Interviewer: How does a helical binder cover a greasy patch ringed by lysines and arginines? That is the problem posed by this CBS domain protein from Pseudomonadota.

The target is MTIEKAMSTKVVTIEAGDTLLHATRTMKDNKIKHLPVVDRAGSLVGIVTDRDLKRASASDATTLEVHELLYLLDKVTIDTIMRKNVVTIDKGTALKQAAQMMVEKGIGCLPVMDGKQLAGIVTRTDVLRYFAGLDG

The starting binder is DEEEKERLKDAVEFIVWFFKNMMEEAKEDDDGDEDDYEFKEDVYYASKLIRKLLKNPDFKGDISEEEFKVILEKLEKYLQ

Predicted complex (target, then binder):
Amino acid sequence: MTIEKAMSTKVVTIEAGDTLLHATRTMKDNKIKHLPVVDRAGSLVGIVTDRDLKRASASDATTLEVHELLYLLDKVTIDTIMRKNVVTIDKGTALKQAAQMMVEKGIGCLPVMDGKQLAGIVTRTDVLRYFAGLDG
Amino acid sequence: DEEEKERLKDAVEFIVWFFKNMMEEAKEDDDGDEDDYEFKEDVYYASKLIRKLLKNPDFKGDISEEEFKVILEKLEKYLQ
């Protein structure tokens, strides 16, 4: 099975200038934990996870009131917290290789590329589903 | 069957990694409650995978049958 067959083609992205608050709401609204980050030209420039968002907000969370927390989350931009060394994989690659890369790199999400274009995303859930659906 | 054995080896390696990763996440995320829709789906498919592995007599990973049963029991608690 290739990644193209297993991946999510409805790729939800955010821009590097978007706020932490926007990213948090986007993850909740779409029930996802990973967001590819694109620049204004649509090029992949980073990735952010729900854990990245939690770490970025937790440093100030001890005594903040709700309004103060929302204000802070609306001031932090994704480009300041995102992971810039994005590990990607080509859409024609076997899903098995994506699984090996997840294990080797310790990551749960891989943006899937069609050349320079972001074509999808494959996650540990997709890999688990694949292995769980093995014959028998 | 050689192809199936290779896929089984890959599946065992991946599920071991997943379980280690899941235990780390559970410690950091307090409860892993309603905000973890992907986590519950992961647990569902991981449980299904382990049940398939337990039916296959050709385990060759680092995890024994008994250890897989313990992992499965823990995972199924999260599916409630």
């Amino acid at each position: 099975m290739t990644i193209e067959k297993a991946m999510s083609t409805k790729v939800v992205t955010i821009e590097a200038g978007d706020t932490l608050l926007h990213a948090t709401r986007t993850m909740k609204d779409n029930k996802i934990k990973h967001l590819p980050v694109v620049d204004r030209a649509g090029s992949l420039v980073g990735i952010v996870t729900d854990r990245d968002l939690k770490r970025a907000s937790a440093s100030d969370a001890t005594t903040l009131e709700v309004h103060e927390l929302l204000y802070l989350l609306d001031k932090v931009t994704i480009d300041t917290i995102m992971r810039k060394n994005v590990v990607t994989i080509d859409k024609g690659t076997a899903l098995k290789q994506a699984a090996q890369m997840m294990v080797e790199k310790g990551i749960g999400c891989l943006p899937v590329m069609d050349g320079k274009q972001l074509a999808g995303i494959v996650t540990r859930t997709d890999v688990l589903r694949y292995f769980a659906g093995l014959d028998g | 069957d050689e192809e199936e054995k290779e896929r089984l080896k890959d599946a065992v390696e991946f599920i071991v990694w997943f379980f280690k990763n899941m235990m780390e996440e559970a410690k950091e995320d307090d409860d892993g409650d309603e905000d973890d829709y992907e986590f519950k789906e992961d647990v569902y498919y991981a449980s299904k995978l382990i049940r398939k592995l337990l039916k296959n007599p050709d385990f060759k990973g680092d995890i024994s049958e008994e250890e897989f049963k313990v992992i499965l029991e823990k995972l199924e608690k999260y599916l409630q």

Designer: Its first two helices set hydrophobic side chains against the target's V103, L128 and F131, and acids against its K96 and R124. Every structure and binding change here is a computational prediction, not an observation. Substituted positions are the binder's; the residues they touch are the target's.

Interviewer: Take E34→M + Y45→L. Loop residue E34 has no lasting contact; Y45, on helix 2, touches L128 and A132 and hydrogen-bonds to R129.

Designer: Predicted binding is stronger, and both are kept. L45 still meets L128 and R129, so a compact hydrophobe seems sufficient, though M34, also without lasting contact, may contribute.

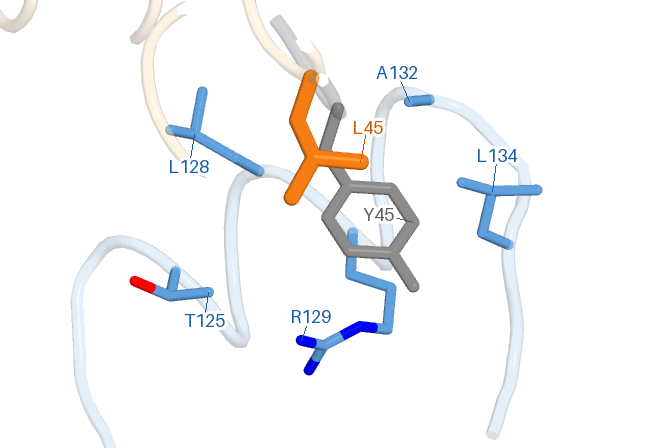
Y45→L near target L128, R129 and A132, with the old side chain gray, the new orange and target residues blue. The close-ups each come from a single predicted structure, whose polar contacts are dashed; the discussion ignores those that don't recur across predictions.

Interviewer: What about R7→E + F14→V, on helix 1? R7 grazes Y130 and F131; F14 spans the patch, from A99 to F131.

Designer: This is expected to enhance affinity, so both carry forward. E7 hydrogen-bonds to Y130, V14 touches A99 and F131, and binder E13 gains a salt bridge to K96. Less bulk may let the helix settle differently.

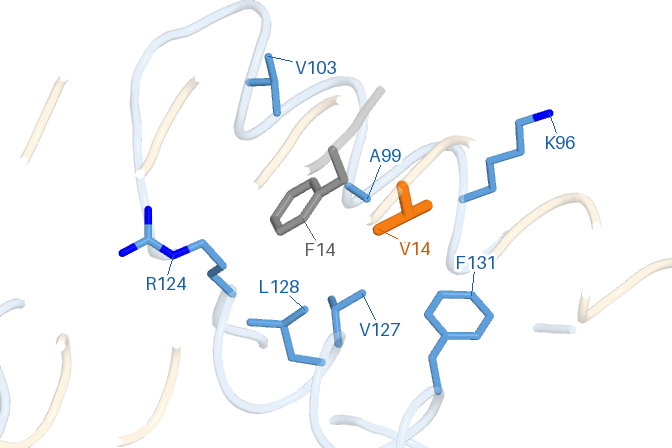
F14→V amid target A99, V103 and F131.

Interviewer: And E28→D + L49→N? E28 brushes R51; L49 rests against F131 and A132.

Designer: It scores far below the best design so far, with no reliable placement. Polar asparagine plausibly suits that greasy spot poorly, but D28 could share the blame.

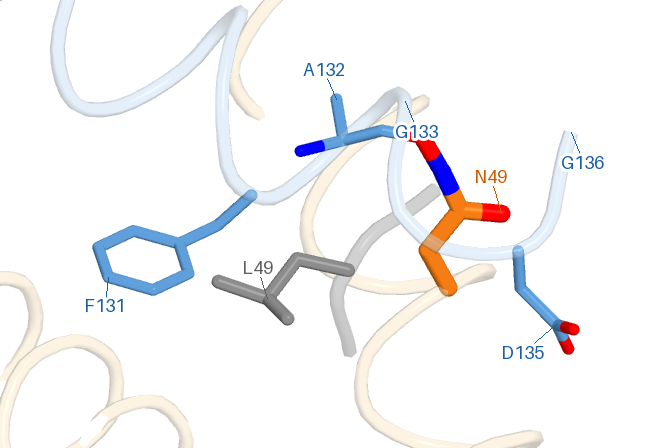
L49→N beside target F131 and A132.

Interviewer: Consider E7→T + D31→V. E7 touches Y130 and L134; D31, in the loop, has no regular partner.

Designer: The pair is predicted to be harmless, without gain, and is dropped. T7 meets F131 and V31 skims R51. The Y130 hydrogen bond looks dispensable.

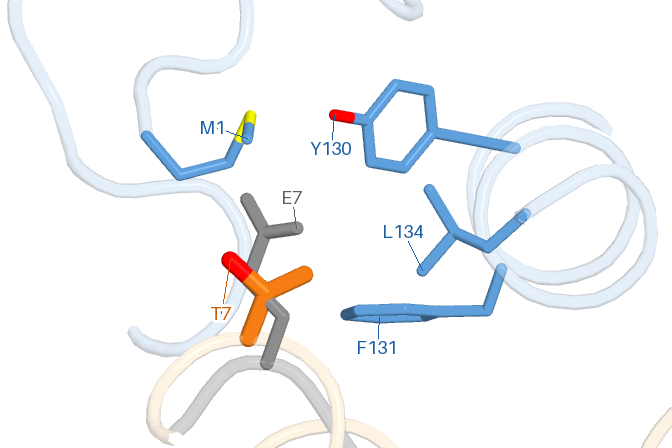
E7→T near target Y130, F131 and L134.

Interviewer: F18→L + F39→I? F18 now contacts A99, M102, V103, R124, V127 and L128, while F39 hardly reaches R124.

Designer: Predicted binding is far weaker, and the pose is uncertain. F18 has taken over much of F14's former surface, which leucine may be unable to fill; I39 could also matter.

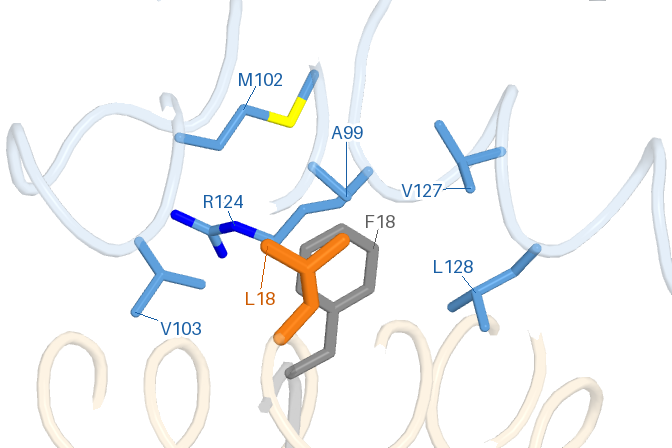
F18→L among target M102, V103, V127 and L128.

Interviewer: How about N21→Q + Y37→D? N21 hydrogen-bonds to R124, and Y37 to the backbone of K31 and I32.

Designer: The modelled interaction gets stronger, making this the best design so far. Q21 keeps R124, touches V103 and hydrogen-bonds to the backbone of M102 and I107, while D37 only grazes K33. Glutamine's extra reach probably helps, though it isn't isolated.

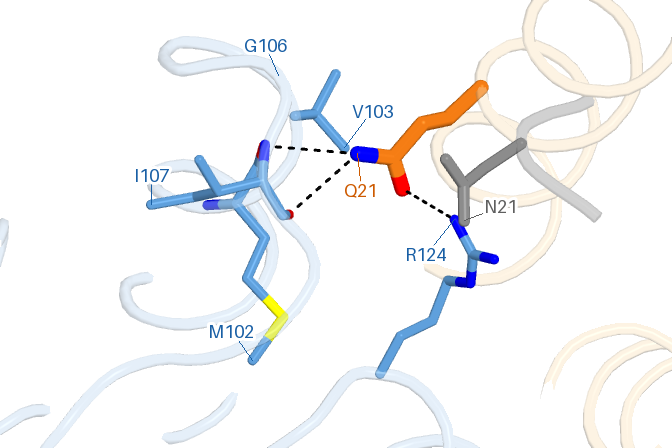
N21→Q with target M102, I107 and R124.

Interviewer: Now E3→K + E25→Y. E3 brushes M1; E25 forms a salt bridge with R124.

Designer: That is expected to reduce affinity sharply. Neither replacement holds a contact, and binder M22 loses R124 too. The missing charge pair is the likelier cause.

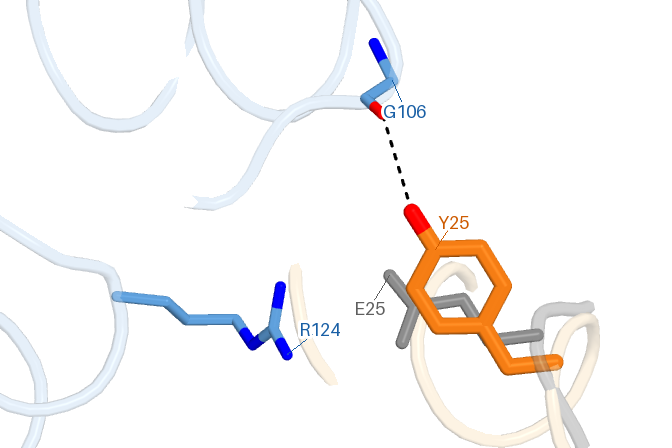
E25→Y near target G106 and R124.

Interviewer: W17→L + M22→L? W17 lies against K96 and Q100, and M22 against R124.

Designer: Predicted binding is essentially unchanged, so neither is adopted. L17 touches A99 and Q100, and L22 keeps R124. Smaller hydrophobes apparently suffice here.

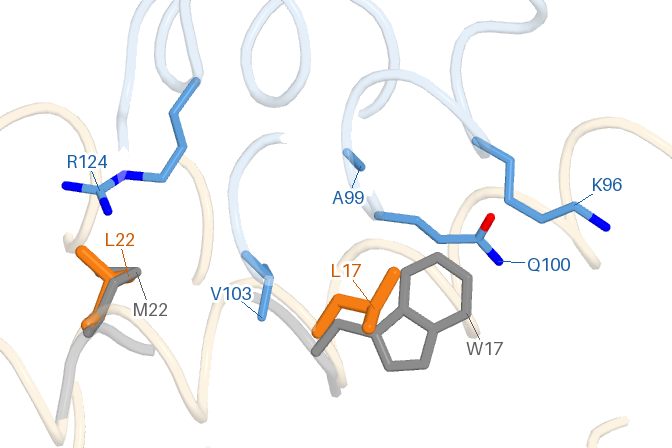
W17→L + M22→L beside target A99, Q100 and R124.

Interviewer: What of D10→S + F18→L? D10 pairs with K96 and touches F131; F18 covers the patch.

Designer: This is predicted to be harmful. The binder shifts, S10 touches K96 without a salt bridge, and L18 scarcely reaches R124 and L128. Both designs containing L18 suffer, suggesting the ring matters, though neither isolates it.

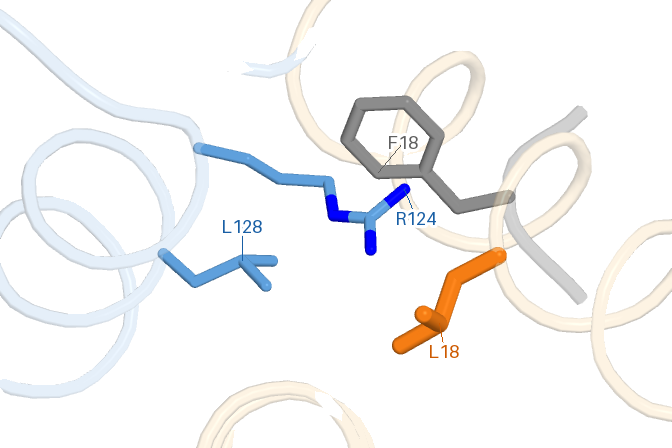
F18→L near target R124 and L128, with the old binder overlaid on the new pose.

Interviewer: Take A11→F + E25→F. A11 sits against F131, and E25 pairs with R124.

Designer: The modelled interaction gets much weaker, with no dependable arrangement. A ring may crowd alanine's spot, and phenylalanine cannot replace the charge at 25.

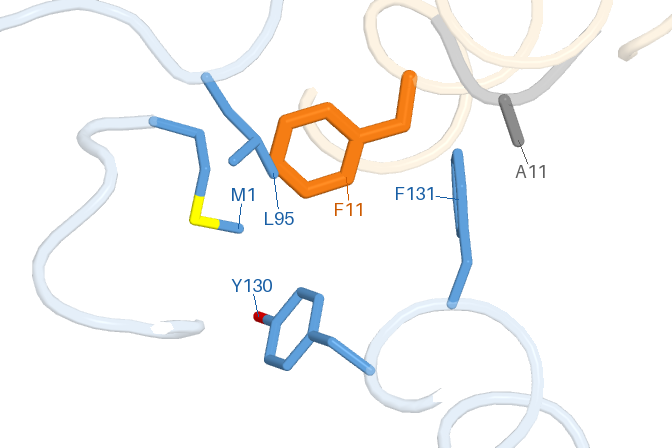
A11→F beside target Y130 and F131.

Interviewer: E4→N + K52→H? Both hydrogen-bond to backbone, E4 at G136 and K52 at F131 and L134.

Designer: It scores level with the best design so far, which stays. N4 loses its contact, while H52 bonds to the backbone of L134 and G136. The target's tail seems to accept different partners.

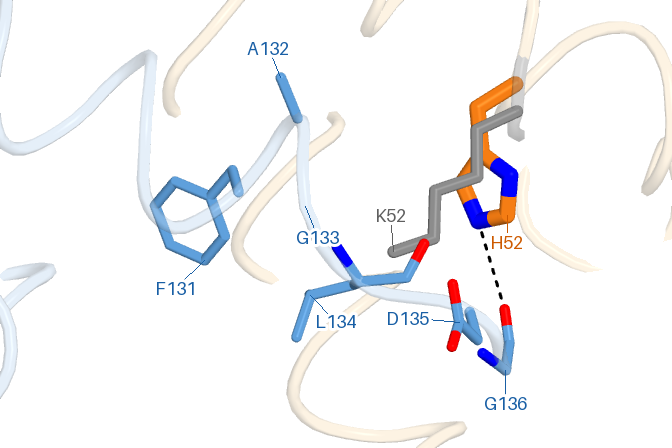
K52→H along target L134, D135 and G136.

Interviewer: And E7→Y + E13→F? E7 touches M1, Y130 and L134; E13 forms a salt bridge with K96.

Designer: Predicted binding is weaker. Y7 meets M1 and F131, and F13 touches K96 without pairing charges. Since threonine was tolerated at 7, I suspect the lost bridge, or tyrosine's bulk.

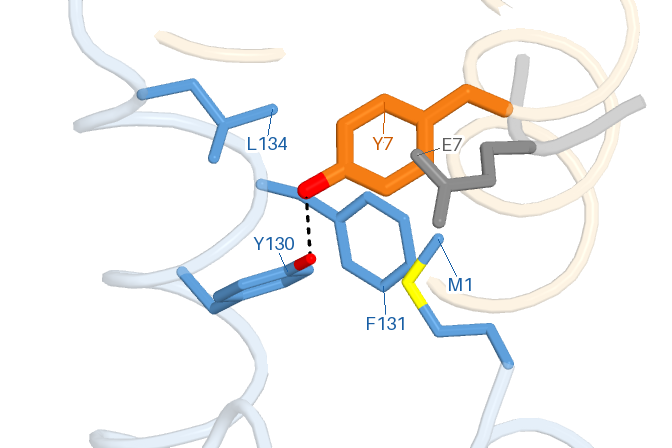
E7→Y near target M1, Y130 and F131.

Interviewer: Consider D10→M + Q21→F. D10 pairs with K96; Q21 bonds to R124 and the backbone of M102 and I107.

Designer: These are expected to reduce affinity. In a shifted pose, M10 reaches A99, Q100, V103 and F131, F21 touches only R124, and binder E13 loses K96. Added greasy contact apparently cannot repay the lost polar bonds.

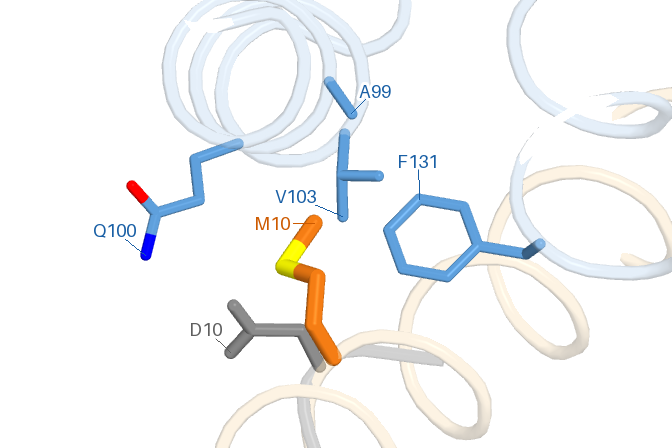
D10→M near target A99, V103 and F131, with the old binder overlaid on the new pose.

Interviewer: E25→M + L75→A? E25 holds R124, while L75, on helix 3, has no lasting target contact.

Designer: The pair is predicted to be very harmful, leaving no trustworthy pose. Every design removing E25's charge fares badly, although A75 might also loosen the binder's fold.

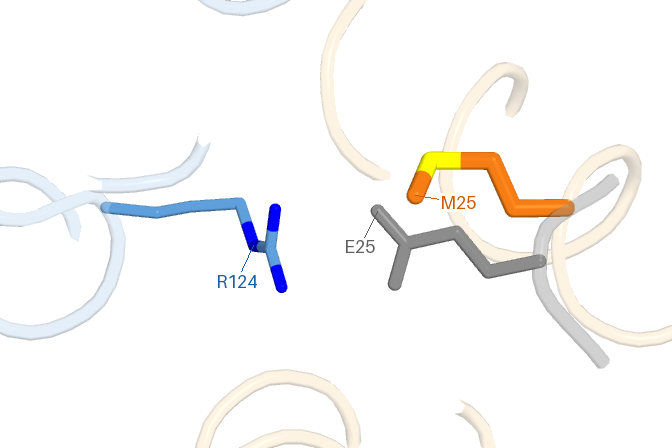
E25→M beside target R124.

Interviewer: What about Q21→Y + L45→I? Q21 has its backbone and R124 bonds; L45 lies against L128 and R129.

Designer: Predicted binding is much weaker. Y21 bonds to G106's backbone and touches R124, but loses glutamine's hydrogen bonds. I45 keeps leucine's partners and adds L134, so suspicion falls on the ring at 21, as with phenylalanine.

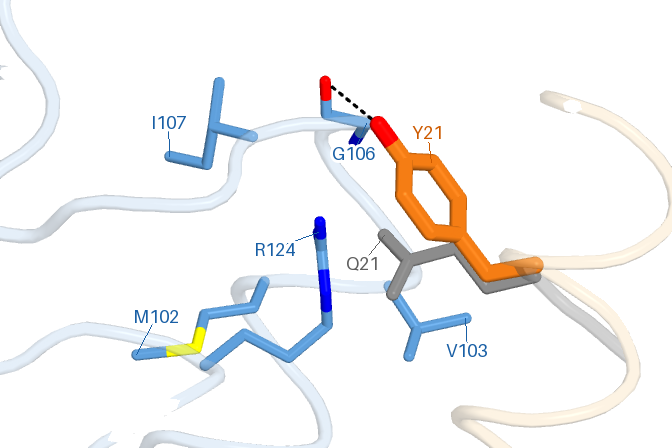
Q21→Y among target M102, G106, I107 and R124.

Interviewer: And E7→R + V14→L? E7 touches M1, Y130 and L134; V14 touches K96, A99 and F131.

Designer: It scores far below the best design so far, without a credible placement. Both move back toward the starting side chains, so the added bulk or positive charge may disfavor this pose; no contacts are available to say which.

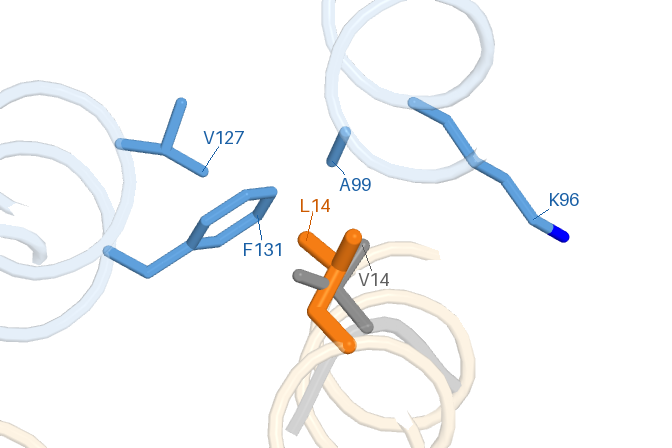
V14→L amid target K96, A99 and F131.

Interviewer: Which design is best overall?

Designer: The one carrying E34→M + Y45→L + R7→E + F14→V + N21→Q + Y37→D. Its predicted binding is far stronger than the start's, and its modelled interface is confident.

Its sequence is DEEEKEELKDAVEVIVWFFKQMMEEAKEDDDGDMDDDEFKEDVYLASKLIRKLLKNPDFKGDISEEEFKVILEKLEKYLQ

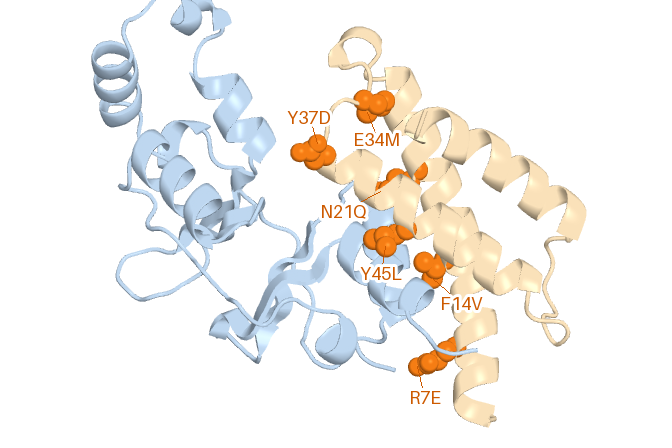
The final complex, with the target pale blue, the binder pale orange and side chains differing from the start as orange spheres.

Interviewer: So what does this target want?

Designer: The substitutions came in pairs, so individual preferences are inferences. The predictions favor a fitted hydrophobic center: binder F18 across the patch, small A11 and V14 against F131, and leucines at 45 and 49 against L128 and F131 respectively. Around it they favor acids, with binder D10 and E13 facing K96, and E25 and the unvaried D42 facing R124. Glutamine at 21 reaches the target's backbone. Binder positions 4, 17, 22 and 52 look more forgiving. Avoid rings at 11 and 21, shrinking F18, enlarging V14, making 49 polar, or trading those salt bridges for hydrophobic bulk.